# Mutating a nanobody against a Soehngenia longivitae NUDIX protein

The target is a NUDIX domain-containing protein from Soehngenia longivitae.

Target sequence: MVMIMLINYFVTAFLRYNNSFLLQKRSEEAKIAPGMWYGVGGHIESNEFQTPNVAILREIYEETGLDSNVIDSINLKYVALNYEDSIYINYIYFGSIKTNKVIANDEGDLTFVEIEEIKLKKFHPLISACLEHGINDNSNAIYTAILDVNGNTKFVEIRGEIDER

Starting nanobody, numbered sequentially along the chain: QVQLVESGGGLVQAGGSLRLSCTASGRTFGLSYSAWFRQAPGKEREFLATVFGTGGYTYYMDSVKGRFTISRDKGKNTVYLQMDSLKPEDTAVYYCTAAPHFLSKEAYWGQGTQVTVSS

Folding the sequences together gives this model.
Amino acid sequence: MVMIMLINYFVTAFLRYNNSFLLQKRSEEAKIAPGMWYGVGGHIESNEFQTPNVAILREIYEETGLDSNVIDSINLKYVALNYEDSIYINYIYFGSIKTNKVIANDEGDLTFVEIEEIKLKKFHPLISACLEHGINDNSNAIYTAILDVNGNTKFVEIRGEIDER
Amino acid sequence: QVQLVESGGGLVQAGGSLRLSCTASGRTFGLSYSAWFRQAPGKEREFLATVFGTGGYTYYMDSVKGRFTISRDKGKNTVYLQMDSLKPEDTAVYYCTAAPHFLSKEAYWGQGTQVTVSS
């Protein structure tokens, strides 16, 4: 019997406005992860597999109404991997936006959460680890992020050039 | 598709224990999110506990933390809810859910199993 390993692709954005991030809280009535917080994002569509940057801009517009003219920057920061029966890949972007005027959608409560209050919110551990790491990492480095069996996230920098040492 | 079947409910005295099972059948490959909810008569559905992945990541609502334990046996496609120190207010229909991922938009539901805790 041939084992088939499915790969699922997601994009997530953490959009900064001043000292806050635009986050979403799932409804307490949600069927999946009720009351838990996450960024802006969703599944990559079949025509976007090679262009996660297109996917994240589409998701941002669909969920928040924000388009490229109010996004100062948006850059890939993490390739988050979750291995189980399937491989889950989440391209996690950090960005900054010029406005806090968003159009709420029905999927969750869009909230600008002050950075010092993020620790009080419940997230999936891979997501919260990436958000916390990204808040404290001022470099342009891009990392893989892998959640181990003990619930700890390991970050390894993706380097385009090989060290000569 | 995926079918979820709960079992293990029943009548139990206050202070007692029950272990609920939720077994998945059908196309069960890749289900990495599971949770338990309950609904008492005339009340809204209440989230209780969740387990992510292979079982290393769990979360419990305060109302059941320390008394209930969620766990997963991946080899049997089964998620358990061990309920200890049961109280009459735990009387409800208990439902399990499962989804491929915590970022999924839709989840599978079981039909529920009745738990009745007598005083």

All structures and binding outcomes here are computer predictions rather than measurements.

## Gly55Ala

Gly55, in the binder's CDR2, makes no consistent contact with the target. The alanine variant scores about level with the starting design, which remains the parent. The added methyl reaches the target's Val149, apparently too small a contact to matter.

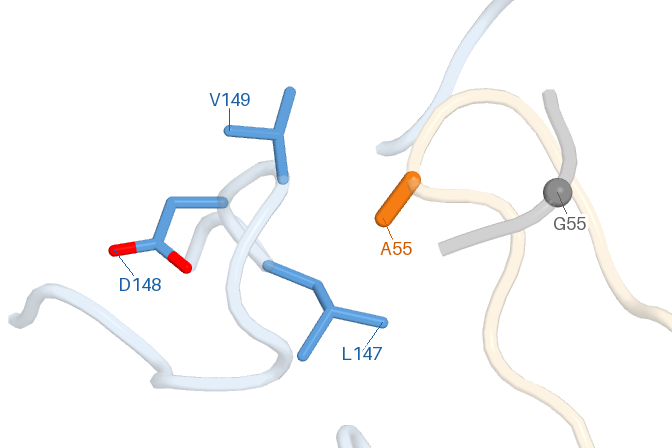
Gly55Ala near the target's Leu147, Asp148 and Val149, with the old side chain overlaid in gray, the new one in orange and target residues in blue. In every panel, a dashed line is a polar contact in that particular model; a bond that most other predictions lack is treated as absent in the text.

## Ser32Asp and Tyr57Phe

Ser32 in CDR1 only grazes the target's Glu84 and Tyr88, while Tyr57 in CDR2 rests on its Pro125. This variant is predicted to bind better and becomes the parent.

Asp32 packs against target Tyr88, though close to the like charge of Glu84, and Phe57 stays on Pro125. The binder's Thr54 also gains a hydrogen bond to target Asn82 and packing with Asn82 and Leu147. CDR2 may sit more snugly, but neither mutation can be credited alone.

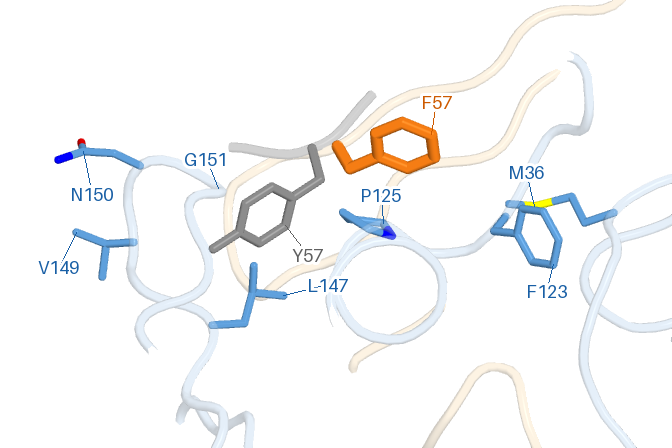
Tyr57Phe, with the target's Pro125, Leu147 and Gly151.

## Phe52Leu, Thr54Leu and Ser104Gly

In CDR2, Phe52 lies against the target's Met36 and His124, and Thr54 touches Leu147 while hydrogen-bonding to Asn82 and the Tyr83 backbone. Ser104 in CDR3 has only glancing contacts. The variant scores far below the parent and is dropped.

Leu52 keeps the same partners, but Leu54 loses both hydrogen bonds and lies against target Glu84, Asp148 and Val149. The missing hydroxyl is a plausible cause, although losing a ring at 52 or loosening CDR3 with glycine could contribute.

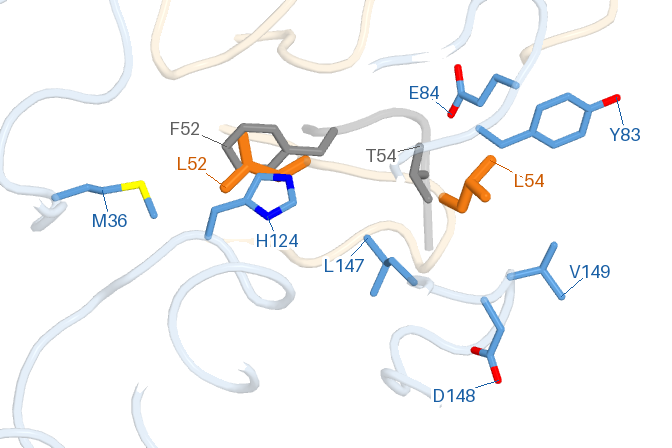
Thr54Leu and Phe52Leu, with the target's Met36, Glu84, His124 and Val149.

## Phe57Tyr and Glu106Gln

Phe57 sits on the target's Pro125, and Glu106 in CDR3 brushes its Lys31 and Ile32. Predicted binding is worse, so the parent stands.

Tyr57 adds hydrogen bonds to the target backbone at Asp148 and Gly151, yet the binder's Thr54 trades Asn82 and Leu147 for Glu84. The hydroxyl may pull CDR2 out of place, or removing a negative charge near target Lys31 may be the cost.

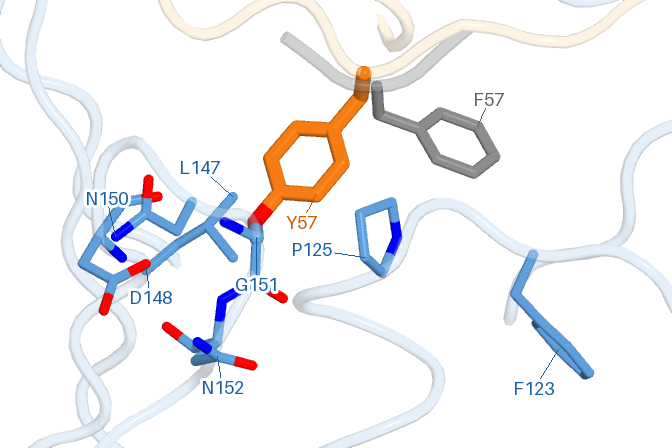
Phe57Tyr, with the target's Pro125, Leu147, Asp148 and Gly151.

## Thr54Arg

Thr54, with its hydrogen bonds to the target's Asn82 and Tyr83, now changes alone. The variant scores below the parent and is set aside.

Arg54 forms a salt bridge with target Glu84, but the binder's Arg72 loses its own bridge to that residue, and Gly30 loses a backbone hydrogen bond to target Asp85. The long side chain seems to displace more than it adds.

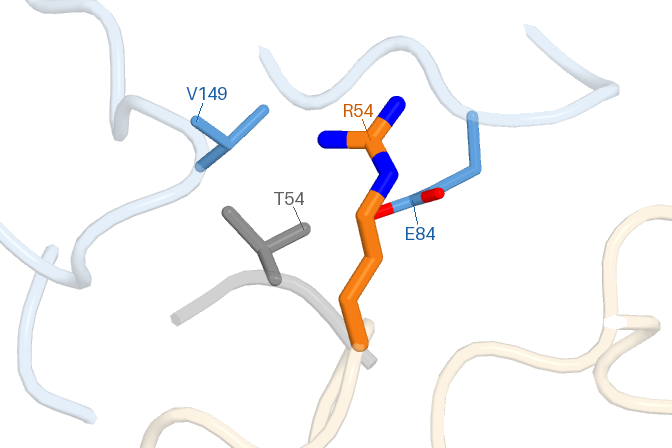
Thr54Arg, with the old side chain overlaid, beside the target's Glu84 and Val149.

## Phe57Val

This mutation replaces the ring on the target's Pro125 with a short, branched side chain. It is predicted to bind worse, and Phe57 stays.

Val57 still touches Pro125, but Thr54 again loses target Asn82 and Leu147. The ring probably helps position the rest of CDR2.

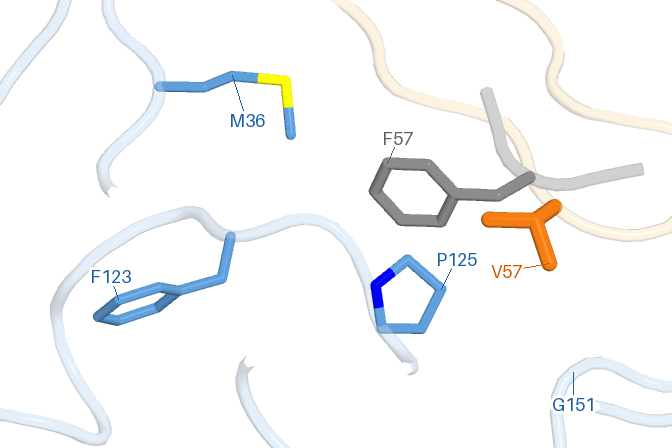
Phe57Val, with the target's Met36, Phe123, Pro125 and Gly151.

## Asp32His

The binder's Asp32 contacts target Tyr88 and lies near the negative Glu84. Histidine scores below the parent and is not kept.

His32 removes the charge repulsion, touches target Glu84, Ser86 and Tyr88, and hydrogen-bonds to Asp85. However, Thr54 loses its bond to target Asn82, suggesting that the ring's bulk disturbs the nearby fit.

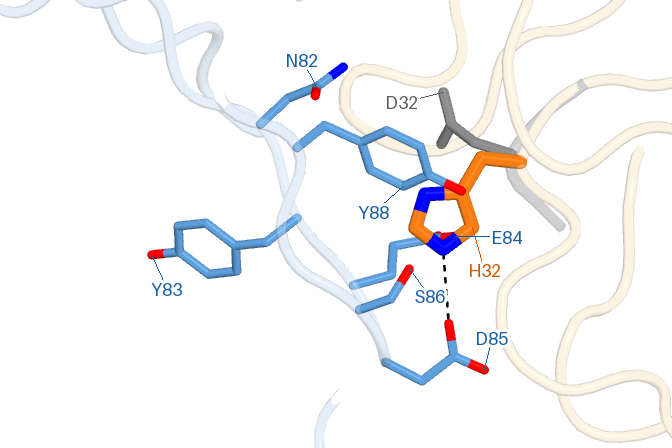
Asp32His, with the target's Glu84, Asp85, Ser86 and Tyr88.

## Asp32Ile

The same aspartate, beside target Glu84 and Tyr88, becomes hydrophobic. The variant is predicted to bind worse, leaving the parent unchanged.

Ile32 packs against both residues, while Thr54 loses target Leu147. A branched, nonpolar group is probably a poor neighbor for this acidic loop.

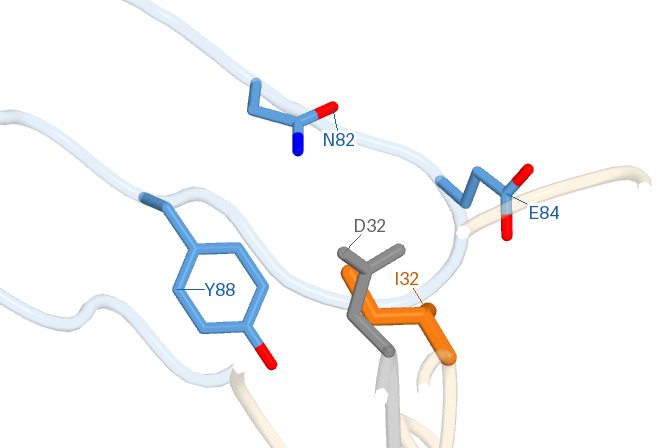
Asp32Ile, with the target's Asn82, Glu84 and Tyr88.

## Tyr33Val, His101Tyr and Leu103Met

Tyr33 in CDR1 covers the target's Ile32 and Ala33 and hydrogen-bonds to the latter's backbone. In CDR3, His101 touches target Phe10 and Tyr88, and Leu103 touches Phe10. Predicted binding is essentially unchanged, and none of the mutations is carried forward.

Val33 retains only target Ile32. Tyr101 gains a hydrogen bond to target His43, and Met103 reaches Tyr38 and bonds through its backbone to Arg26. Gains in CDR3 may offset losses in CDR1.

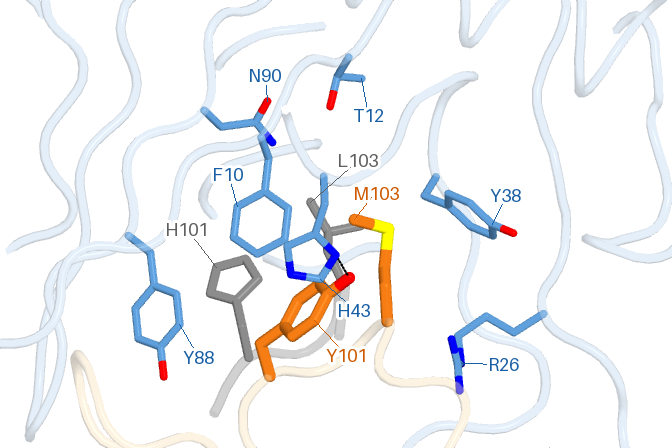
His101Tyr and Leu103Met, with the target's Phe10, Arg26, Tyr38 and His43.

## Leu103Trp

Leu103 has the target's Phe10 as its packing partner. With tryptophan here, the variant scores above the parent and replaces it.

Trp103 spans target Phe10, His124 and Ile127, so the indole likely fills space that leucine leaves empty. The binder's Asp32 also gains a hydrogen bond to target Tyr88. Some contacts disappear, including Thr54's bond to target Asn82, so losing that bond cannot fully explain the earlier setbacks.

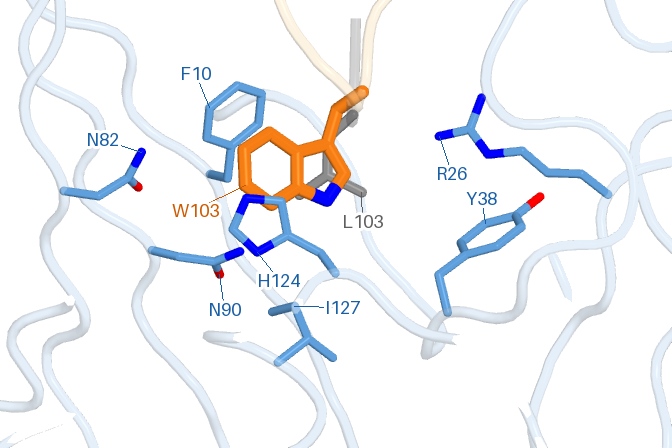
Leu103Trp, with the target's Phe10, His124 and Ile127.

## Gly55Ala, Pro100Glu and Lys105Arg

Gly55 skims the target's Val149. In CDR3, Pro100 hydrogen-bonds through its backbone to target Tyr88, and Lys105 forms a salt bridge with target Glu107. Together the mutations are predicted to bind better, and all three are kept.

Ala55 meets target Asn150, while Glu100 and Arg105 make only faint contact and lose the old polar interactions. Trp103 exchanges target Ile127 for Tyr88. These contacts do not explain the gain, and Gly55Ala alone is neutral in the starting design.

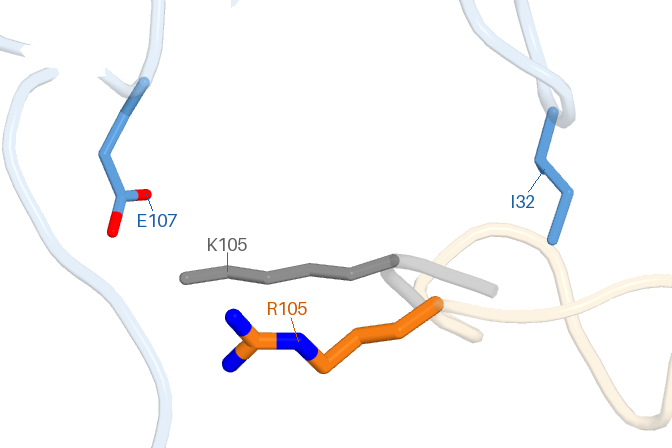
Lys105Arg, with the target's Ile32 and Glu107.

## Asp32Asn

In this parent, Asp32 presses against the target's Glu84, acid against acid. The asparagine variant scores above it and takes over as parent.

Asn32 keeps that packing and hydrogen-bonds to the Glu84 backbone and to target Asp85. Histidine and isoleucine also remove the charge, in an earlier parent, without helping. The likely advantage is losing the charge while staying compact and polar.

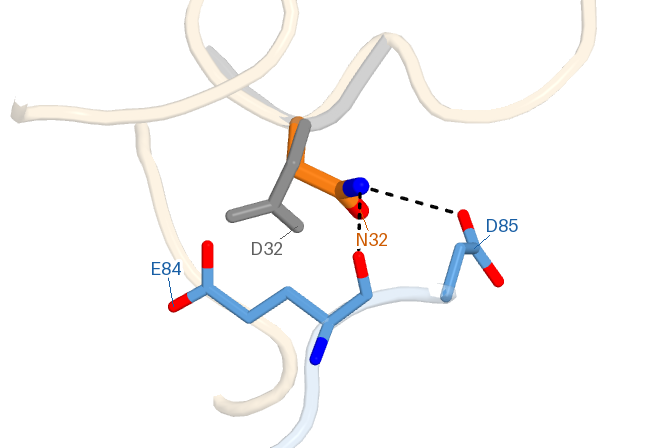
Asp32Asn, with the target's Glu84 and Asp85.

## Tyr59His

Tyr59 in CDR2 leans on the target's Met36 and Lys122. The variant scores about the same as the parent, so tyrosine stays. His59 holds both contacts, suggesting that either ring serves here.

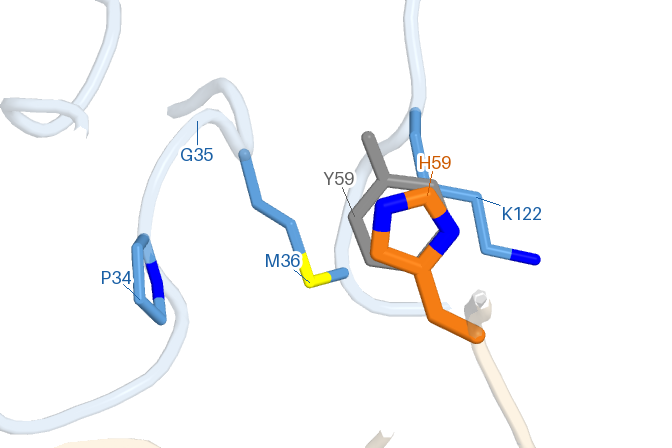
Tyr59His, with the target's Pro34, Met36 and Lys122.

## Phe102Val

Phe102 in CDR3 nestles among the target's Ala33, Met36 and His124. Valine is predicted to bind worse and is discarded.

Val102 no longer reaches Ala33, and the binder's Glu106 loses a salt bridge with target Lys31. The smaller side chain probably underfills the site.

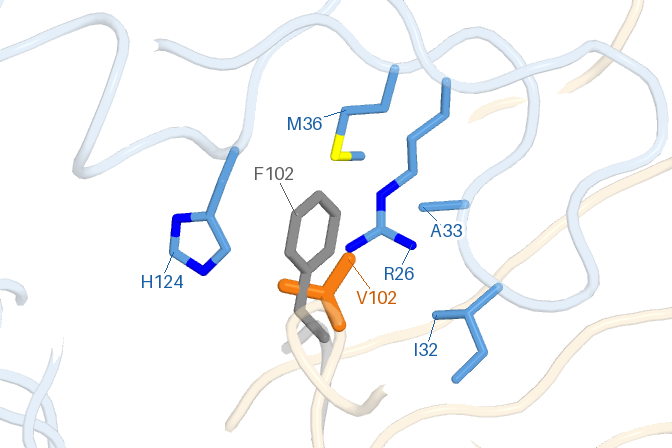
Phe102Val, with the target's Ala33, Met36 and His124.

## Trp103Tyr

Trp103 now contacts the target's Phe10, Tyr88 and His124. Tyrosine makes little difference to predicted binding, and the parent is retained. Tyr103 gives up Tyr88 but keeps Phe10 and His124, so a smaller aromatic appears adequate.

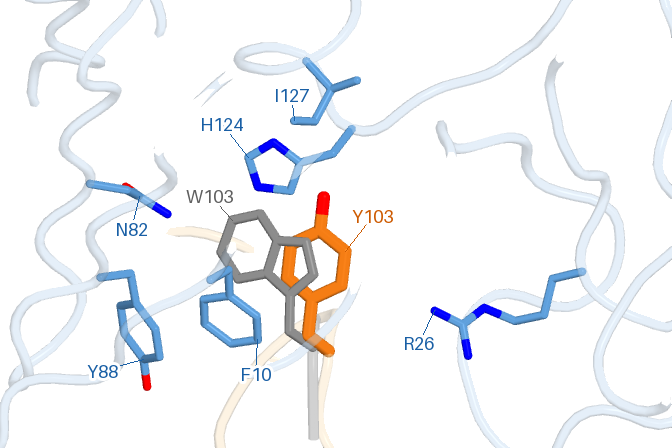
Trp103Tyr, with the target's Phe10, Tyr88 and His124.

## The final design and what the target wants

The best design is the Asp32Asn variant, which is predicted to bind far better than the start, with a confidently modelled interface. Relative to the start, it carries Ser32Asn, Gly55Ala, Tyr57Phe, Pro100Glu, Leu103Trp and Lys105Arg.

Final sequence: QVQLVESGGGLVQAGGSLRLSCTASGRTFGLNYSAWFRQAPGKEREFLATVFGTAGFTYYMDSVKGRFTISRDKGKNTVYLQMDSLKPEDTAVYYCTAAEHFWSREAYWGQGTQVTVSS

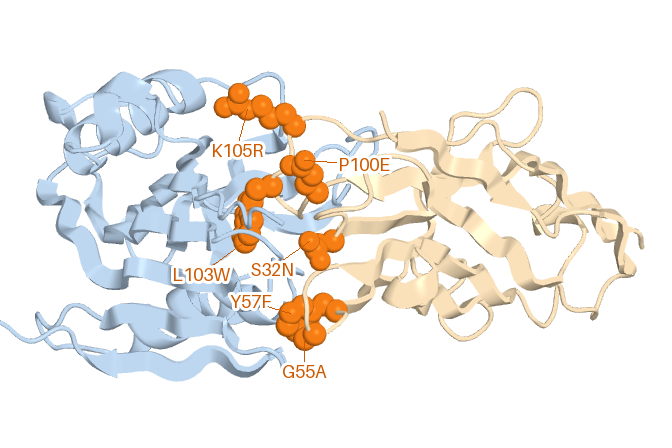
The final complex, with the target in pale blue, the binder in pale orange and the mutated side chains as orange spheres.

The predictions favor aromatic side chains in CDR3: phenylalanine at 102 against the target's Ala33, Met36 and His124, and tryptophan or tyrosine at 103 against its Phe10 and His124. In CDR2, they favor phenylalanine at 57, over target Pro125 and Leu147, and threonine at 54, hydrogen-bonded to the target's Tyr83 backbone. Position 59 accepts tyrosine or histidine. At binder position 32, facing the acidic Glu84 and Asp85, the small neutral amide of asparagine does best. Ala55, Glu100 and Arg105 are supported only as a group.

The predictions disfavor shrinking the rings at 57 or 102 to valine, placing histidine or isoleucine at 32, and putting arginine, or possibly leucine, at 54. Several of these variants gain a hydrogen bond or salt bridge and still score below their parent, so weigh each new contact against what its neighbors lose.